# A nanobody against a thymidylate kinase-like domain

The target is a thymidylate kinase-like domain-containing protein from Micrococcaceae, and the binder is a nanobody. The site poses a mixed chemical problem. Strand segments offer polar backbone groups, helices and loops add greasy side chains, and several acidic residues sit among them. A binder has to satisfy the backbone, cover the greasy surface and find partners for the negative charge, all in one small footprint. Every structure and outcome below was computed; none was measured at the bench.

Target sequence: MITTEITQRPVHHPKALRFSGTLIVLGIDGSGKSTAVAALVHALKQEDVLAQRVANPAARKWLNHRVANSRFEISRATQDGIESIFRLFNVARNTIKASLFSGVTVMDRHVACQLALRQVRGLPQGRFFLWLALACAKDADVVVLDVGADTAYSRIQQRGEDTETKEFLEASRNAYLEMAARHKWTVISSAQRVDGVVDELLAVLDK

Starting binder sequence: DVQLVESGGGLVQPGGSLRLSCAASESLSSLGALAWYRQGPGEQRELVAVIFSSGDTKYADSVKGRFTISRDNAKNMVYLLMSNLRPEDTAVYYCNRRLRGPWGQGTQVTVSS

Binder residues are numbered sequentially along the chain shown, not by an antibody scheme. On the target, the backbone-rich stretch runs from W185 to S189, the greasy residues include L202, A203 and V204, and the acids are E47, D195, D199, E200 and D206. In the starting model, the binder's CDR2 lay along the 185–189 stretch and reached E200 and the 203–206 region, while its CDR3 met E47, the acids and L202.

## 1. S53Y and L99F

With S53Y in CDR2 and L99F in CDR3, the variant was predicted to rank below the incumbent, here the starting design. Binder S53 had used its side chain to hydrogen-bond the backbone of target S189, and had bonded E200 through both its side chain and its backbone. Binder L99 had rested against L202, A203 and D206. The variant's modelled placement was too uncertain to read new contacts. Both replacements are larger, so crowding is a reasonable inference, but the pair cannot be separated. The incumbent stayed.

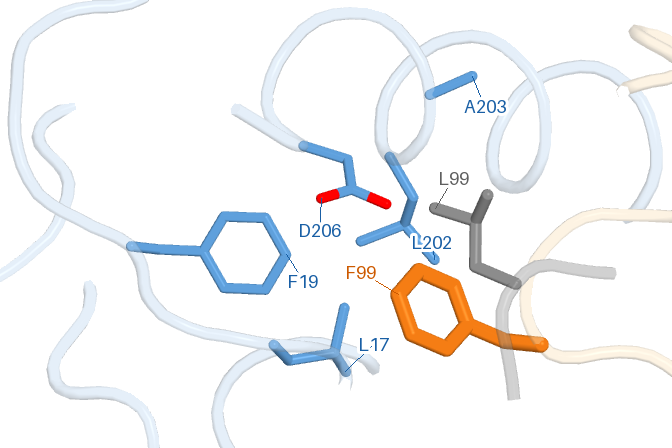
Close-up of L99F, laid onto the earlier design's pose, with the old side chain in gray, the new one in orange and target residues L17, F19, L202, A203 and D206 in blue. In every panel, a dashed line is a polar contact in that particular model; only those that persist from model to model count as bonds in the text.

## 2. G32L and R98H

All told, the variant carrying G32L in CDR1 and R98H in CDR3 was predicted to bind the target more weakly than the incumbent. Binder G32 had made only light contact with target Q192 and E200. Binder R98 had done more, forming salt bridges with D195 and D199. The model gave no reliable placement for either new side chain. Histidine is a weaker and less certain positive charge than arginine, which may have cost something beside two acids, though G32L could equally be responsible. The starting design was kept.

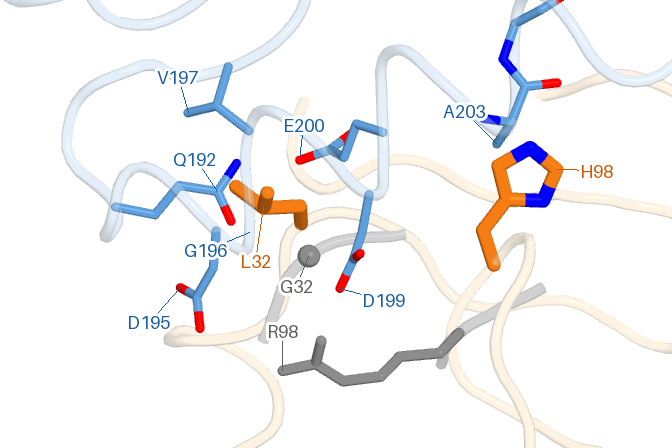
Close-up of G32L and R98H, laid onto the earlier design's pose, with target residues Q192, D195, G196, V197, D199, E200, A203 and V204.

## 3. F52L and L99A

Introducing F52L in CDR2 and L99A in CDR3 was predicted to keep affinity about the same as the incumbent's. The contacts, however, thinned. Binder F52 had covered T186, E200, A203 and V204, whereas L52 kept only E200, and A99 held no steady contact where L99 had touched L202, A203 and D206. The binder also shifted, and the side-chain hydrogen bonds from S54 and D56 to the backbone of V187 disappeared. These losses do not explain an unchanged ranking. Nothing was carried forward.

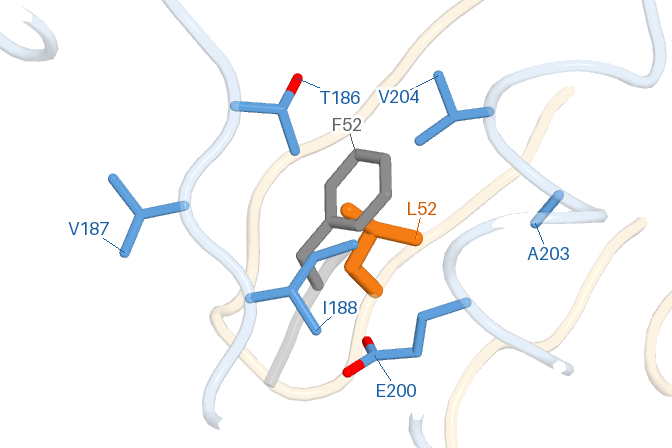
Close-up of F52L, with target residues T186, V187, I188, E200, A203 and V204.

## 4. D56N

If D56N was introduced into CDR2, binding to the target was predicted to improve. Binder D56 had hydrogen-bonded the backbone of target V187 through its side chain. N56 kept that bond and also packed against T186, with a shift in the binder's overall position. Since this was a single mutation, the predicted gain belongs to it. The likely inference is that a neutral amide suits this stretch of polar backbone better than a charged carboxylate of nearly the same size. The D56N design became the incumbent.

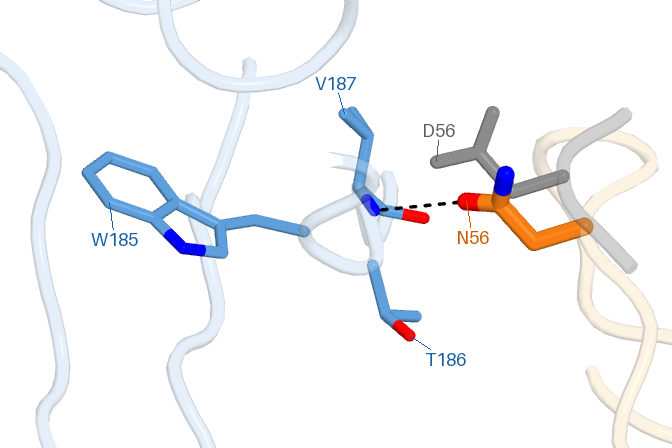
Close-up of D56N, with target residues W185, T186 and V187.

## 5. F52E

The model suggested that F52E, in CDR2, strongly hindered recognition of the target. Binder F52 had been a broad greasy contact, lying against T186, E200, A203 and V204. With glutamate there, no dependable placement emerged, so its new surroundings cannot be described. The inference is simple: a negative charge replaced an aromatic ring at a spot that borders both greasy residues and the acid E200. This was again a single mutation, so the large predicted loss is its own. The D56N design remained the incumbent.

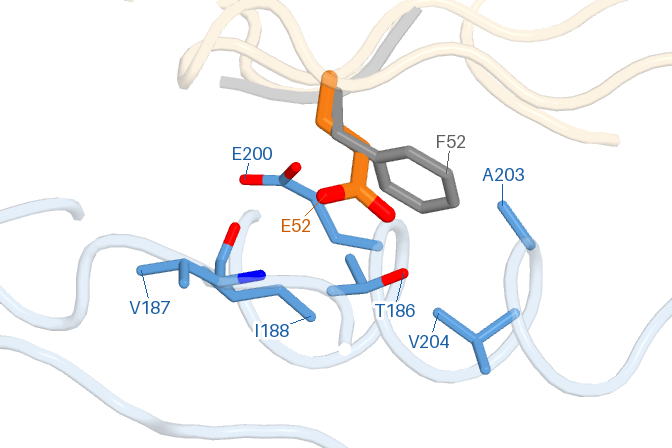
Close-up of F52E, laid onto the earlier design's pose, with target residues T186, V187, I188, E200, A203 and V204.

## 6. N56D and K58N

We looked next at N56D with K58N, both in CDR2, and the predicted call was a large reduction in binding. The first mutation restored the starting residue at 56, where N56 had packed on T186 and bonded the backbone of V187. The second removed a lysine whose side chain had hydrogen-bonded the backbone of A203, V204 and D206. The variant's placement was unreliable. Asparagine is shorter than lysine and uncharged, so it probably could not span the same three partners, but the two mutations' shares remain unknown. The incumbent was unchanged.

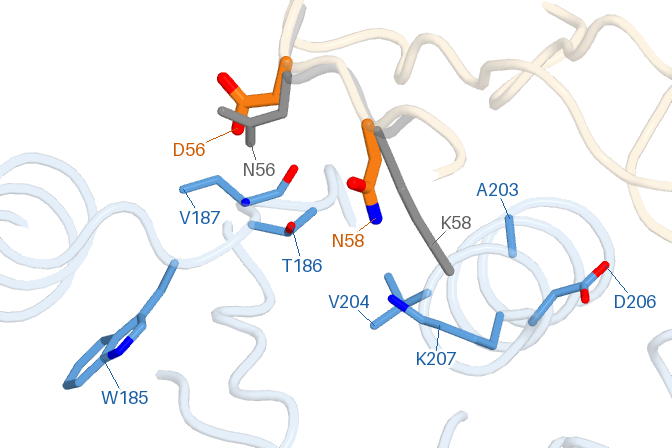
Close-up of N56D and K58N, laid onto the earlier design's pose, with target residues W185, T186, V187, A203, V204, D206 and K207.

## 7. R98Y and L99R

With R98Y and L99R, neighbors in CDR3, the binder was predicted to rank far above the incumbent. Before, R98 had bridged D195 and D199, and L99 had packed on F19, L202 and D206. Afterward, Y98 lay against D199, L202, A203 and D206 and hydrogen-bonded D206, while R99 formed salt bridges with E47 and D199 and still touched L202. The binder shifted as well. Plausibly, the aromatic ring suited the mixed greasy and polar patch while the positive charge still met acids from position 99. The credit belongs to the pair, which was carried forward.

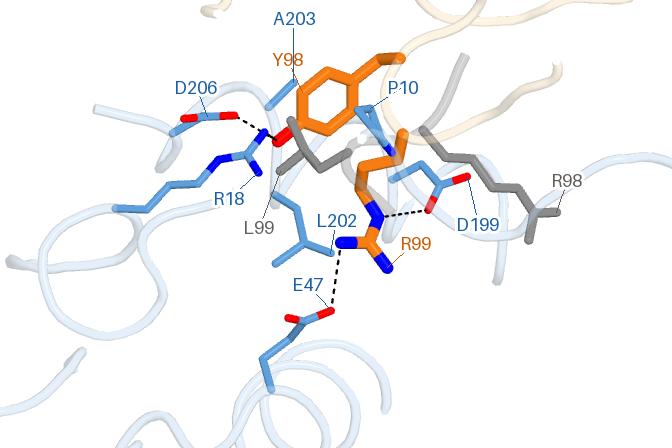
Close-up of R98Y and L99R, with target residues P10, R18, E47, D199, L202, A203 and D206.

## 8. S54A and G101E

All told, the variant with S54A in CDR2 and G101E in CDR3 was predicted to bind the target more strongly than the incumbent. Binder S54 had both packed on V187 and hydrogen-bonded its backbone; A54 kept only the packing. Position 101 had no steady target contact before or after. The binder shifted, and N56 added a side-chain hydrogen bond to the backbone of W185. That new bond may offset the lost one, but the contacts do not show which mutation mattered. Both were kept in the new incumbent.

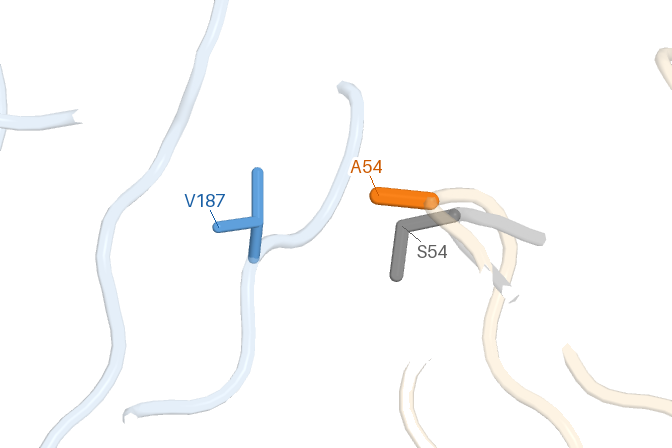
Close-up of S54A, with target residue V187.

## 9. G32L

Introducing G32L into CDR1, this time alone, was predicted to lower affinity for the target by a large margin. As in the earlier pairing with R98H, binder G32 had only brushed Q192 and E200, and the model could not place the leucine variant with confidence. Glycine has no side chain, so any replacement adds bulk; the inference is that this close-fitting spot has little room for it. Here the predicted harm can be assigned to G32L itself. The incumbent carried on unchanged.

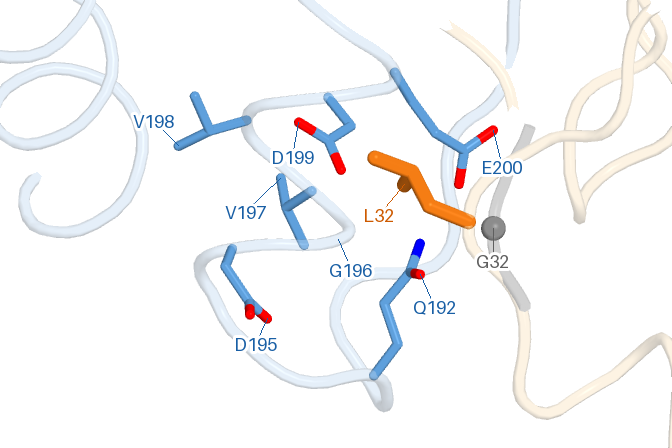
Close-up of G32L, laid onto the earlier design's pose, with target residues Q192, D195, G196, V197, V198, D199 and E200.

## 10. A33K and S53L

If A33K in CDR1 and S53L in CDR2 were introduced together, binding was predicted to weaken greatly. Binder A33 had packed on target E200. S53 had bonded the backbone of S189 and the acid E200 through its side chain, with a further backbone bond to E200. No trustworthy placement was available for the variant. Leucine cannot form the side-chain hydrogen bonds that serine made, a likely part of the loss, and lysine's charge near E200 evidently did not compensate in the prediction. The incumbent stayed.

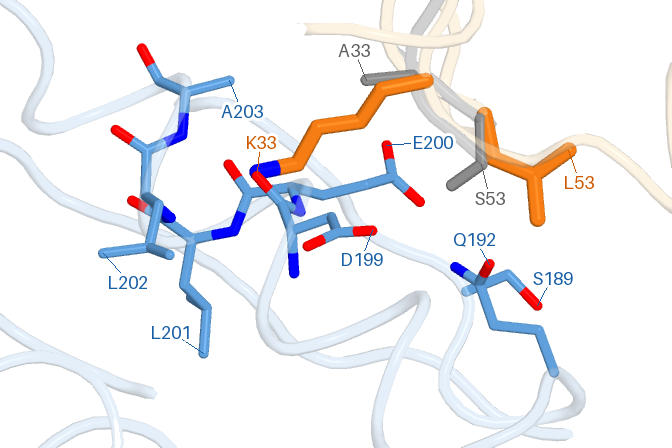
Close-up of A33K and S53L, laid onto the earlier design's pose, with target residues S189, Q192, D199, E200, L201, L202 and A203.

## 11. S53T and Y98G

The model suggested that S53T in CDR2 with Y98G in CDR3 hindered recognition of the target. T53 kept both bonds to E200 but lost the one to the backbone of S189. G98 lost all of Y98's steady contacts, which had included D199, L202, A203 and D206. The binder shifted, R99 exchanged its salt bridges with E47 and D199 for one with D206, and N56 let go of the W185 backbone. Removing an entire aromatic side chain probably contributed, though S53T was present too. Neither mutation was carried forward.

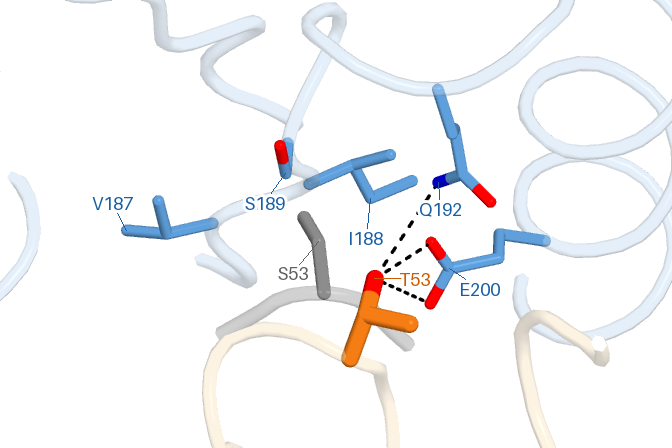
Close-up of S53T, with target residues V187, I188, S189, Q192 and E200.

## 12. S29F and A54L

We then looked at S29F in CDR1 with A54L in CDR2, and the predicted call was enhanced binding. Binder A54 had packed on V187 alone; L54 reached V187, I188 and S189. F29, like S29 before it, had no steady target contact, while nearby G32 gained a backbone hydrogen bond to Q192. The larger greasy side chain at 54 plausibly covered more of the strand, but any indirect help from F29 cannot be ruled out. Both mutations entered the new incumbent.

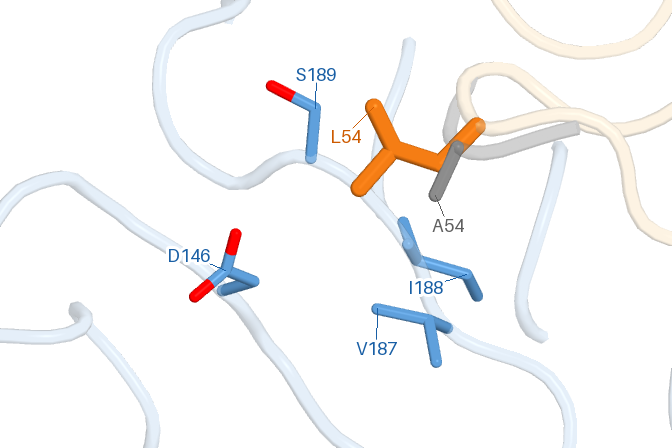
Close-up of A54L, with target residues D146, V187, I188 and S189.

## 13. K58R and R99Y

With K58R in CDR2 and R99Y in CDR3, the binder was predicted to rank far below the incumbent. R58 kept side-chain bonds to the backbone of A203 and D206 but lost V204. Y99 abandoned the salt bridges to E47 and D199 and the contact with L202, turning instead to H12, H13 and P14. The binder shifted, and F52, S53 and N56 each lost a contact along the 186–189 stretch. Tyrosine lacks arginine's positive charge, so losing the acidic partners is a likely factor, though not an isolated one. The incumbent held.

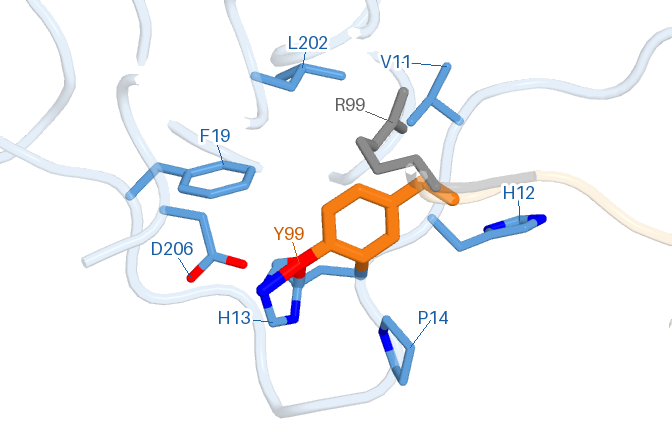
Close-up of R99Y, with target residues V11, H12, H13, P14, F19, L202 and D206.

## 14. F52D and R99Y

All told, the variant with F52D in CDR2 and R99Y in CDR3 was predicted to bind the target much more weakly. D52 was left near E200, two negative charges side by side, without F52's contacts to T186, A203 and V204. Y99 again lost the acids and L202, settling on H13 and P14. A new salt bridge from binder R97 to D195 and a bond from S53 to Q192 did not make up the difference. Charge repulsion at 52 is a fair inference, but R99Y shares the blame. Neither mutation was kept.

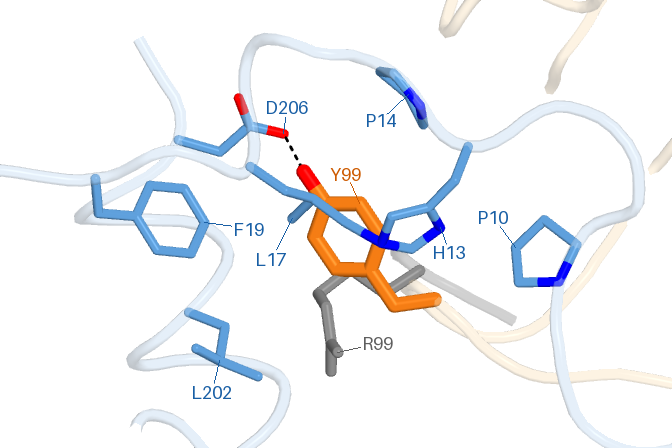
Close-up of R99Y, with target residues P10, H13, P14, L17, F19, L202 and D206.

## 15. A33F and F52I

Introducing A33F in CDR1 and F52I in CDR2 was predicted to lower affinity for the target by a large margin. F33 packed on D199 and A203 instead of E200, while I52 kept only E200 from F52's four contacts. The binder shifted, S53 lost its bond to the S189 backbone and its backbone bond to E200, and N56 no longer packed on T186. Bulk added at 33 and an aromatic ring removed at 52 probably disturbed the fit together; their effects cannot be divided. The incumbent was retained.

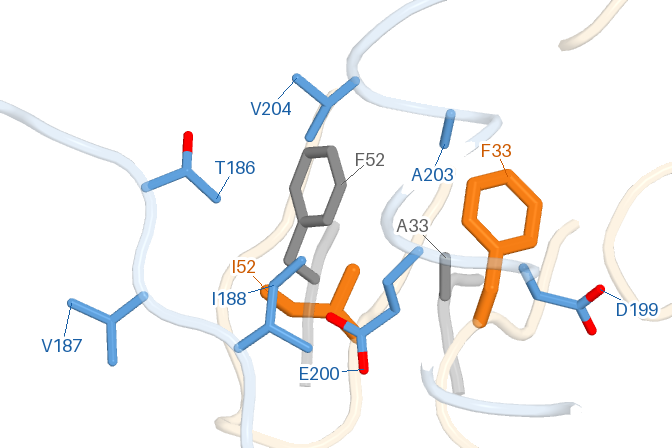
Close-up of A33F and F52I, with target residues T186, V187, I188, D199, E200, A203 and V204.

## The best design

The best design overall was the S29F and A54L variant, predicted to bind far better than the starting design. Relative to the start it carries S29F, S54L, D56N, R98Y, L99R and G101E.

Final binder sequence: DVQLVESGGGLVQPGGSLRLSCAASESLFSLGALAWYRQGPGEQRELVAVIFSLGNTKYADSVKGRFTISRDNAKNMVYLLMSNLRPEDTAVYYCNRYRREPWGQGTQVTVSS

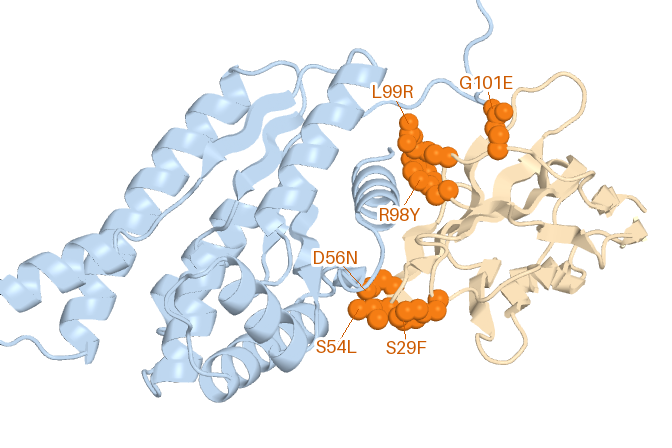
The whole final complex, with the target in pale blue, the binder in pale orange and the side chains that differ from the start as orange spheres.

## What this target wants from a binder

The predictions favor a CDR2 that runs polar and greasy side chains along the target's 185–189 stretch. Position 56 favors neutral asparagine over aspartate, the clearest single gain. Position 54 appears to favor a greasy side chain, with leucine covering more than alanine, although both steps came with a second mutation. At 53, serine's small hydroxyl side chain is the safe choice: tyrosine, leucine and threonine all appeared in weaker variants, each with a partner. Lysine at 58 is also worth keeping, since asparagine and arginine both appeared in much weaker pairs.

Position 52 is best left as phenylalanine. An acid there should be avoided, as glutamate alone was predicted to be very harmful. Leucine was tolerated in one pair, while isoleucine appeared in a much weaker one, so greasiness alone does not settle the matter.

In CDR3, the predictions favor tyrosine at 98 against the L202, A203 and D206 patch, and arginine at 99 facing E47 and D199. Their benefit was seen only as a pair, but replacing arginine 99 with tyrosine accompanied a large predicted loss twice. Positive charge near these acids looks useful only when well placed, as lysine at 33 showed no benefit.

In CDR1, glycine at 32 should stay, because leucine alone was predicted to be very damaging. Alanine at 33 also looks best left small, with less certainty. The changes at 29 and 101 touched nothing steadily on the target, so their value remains open.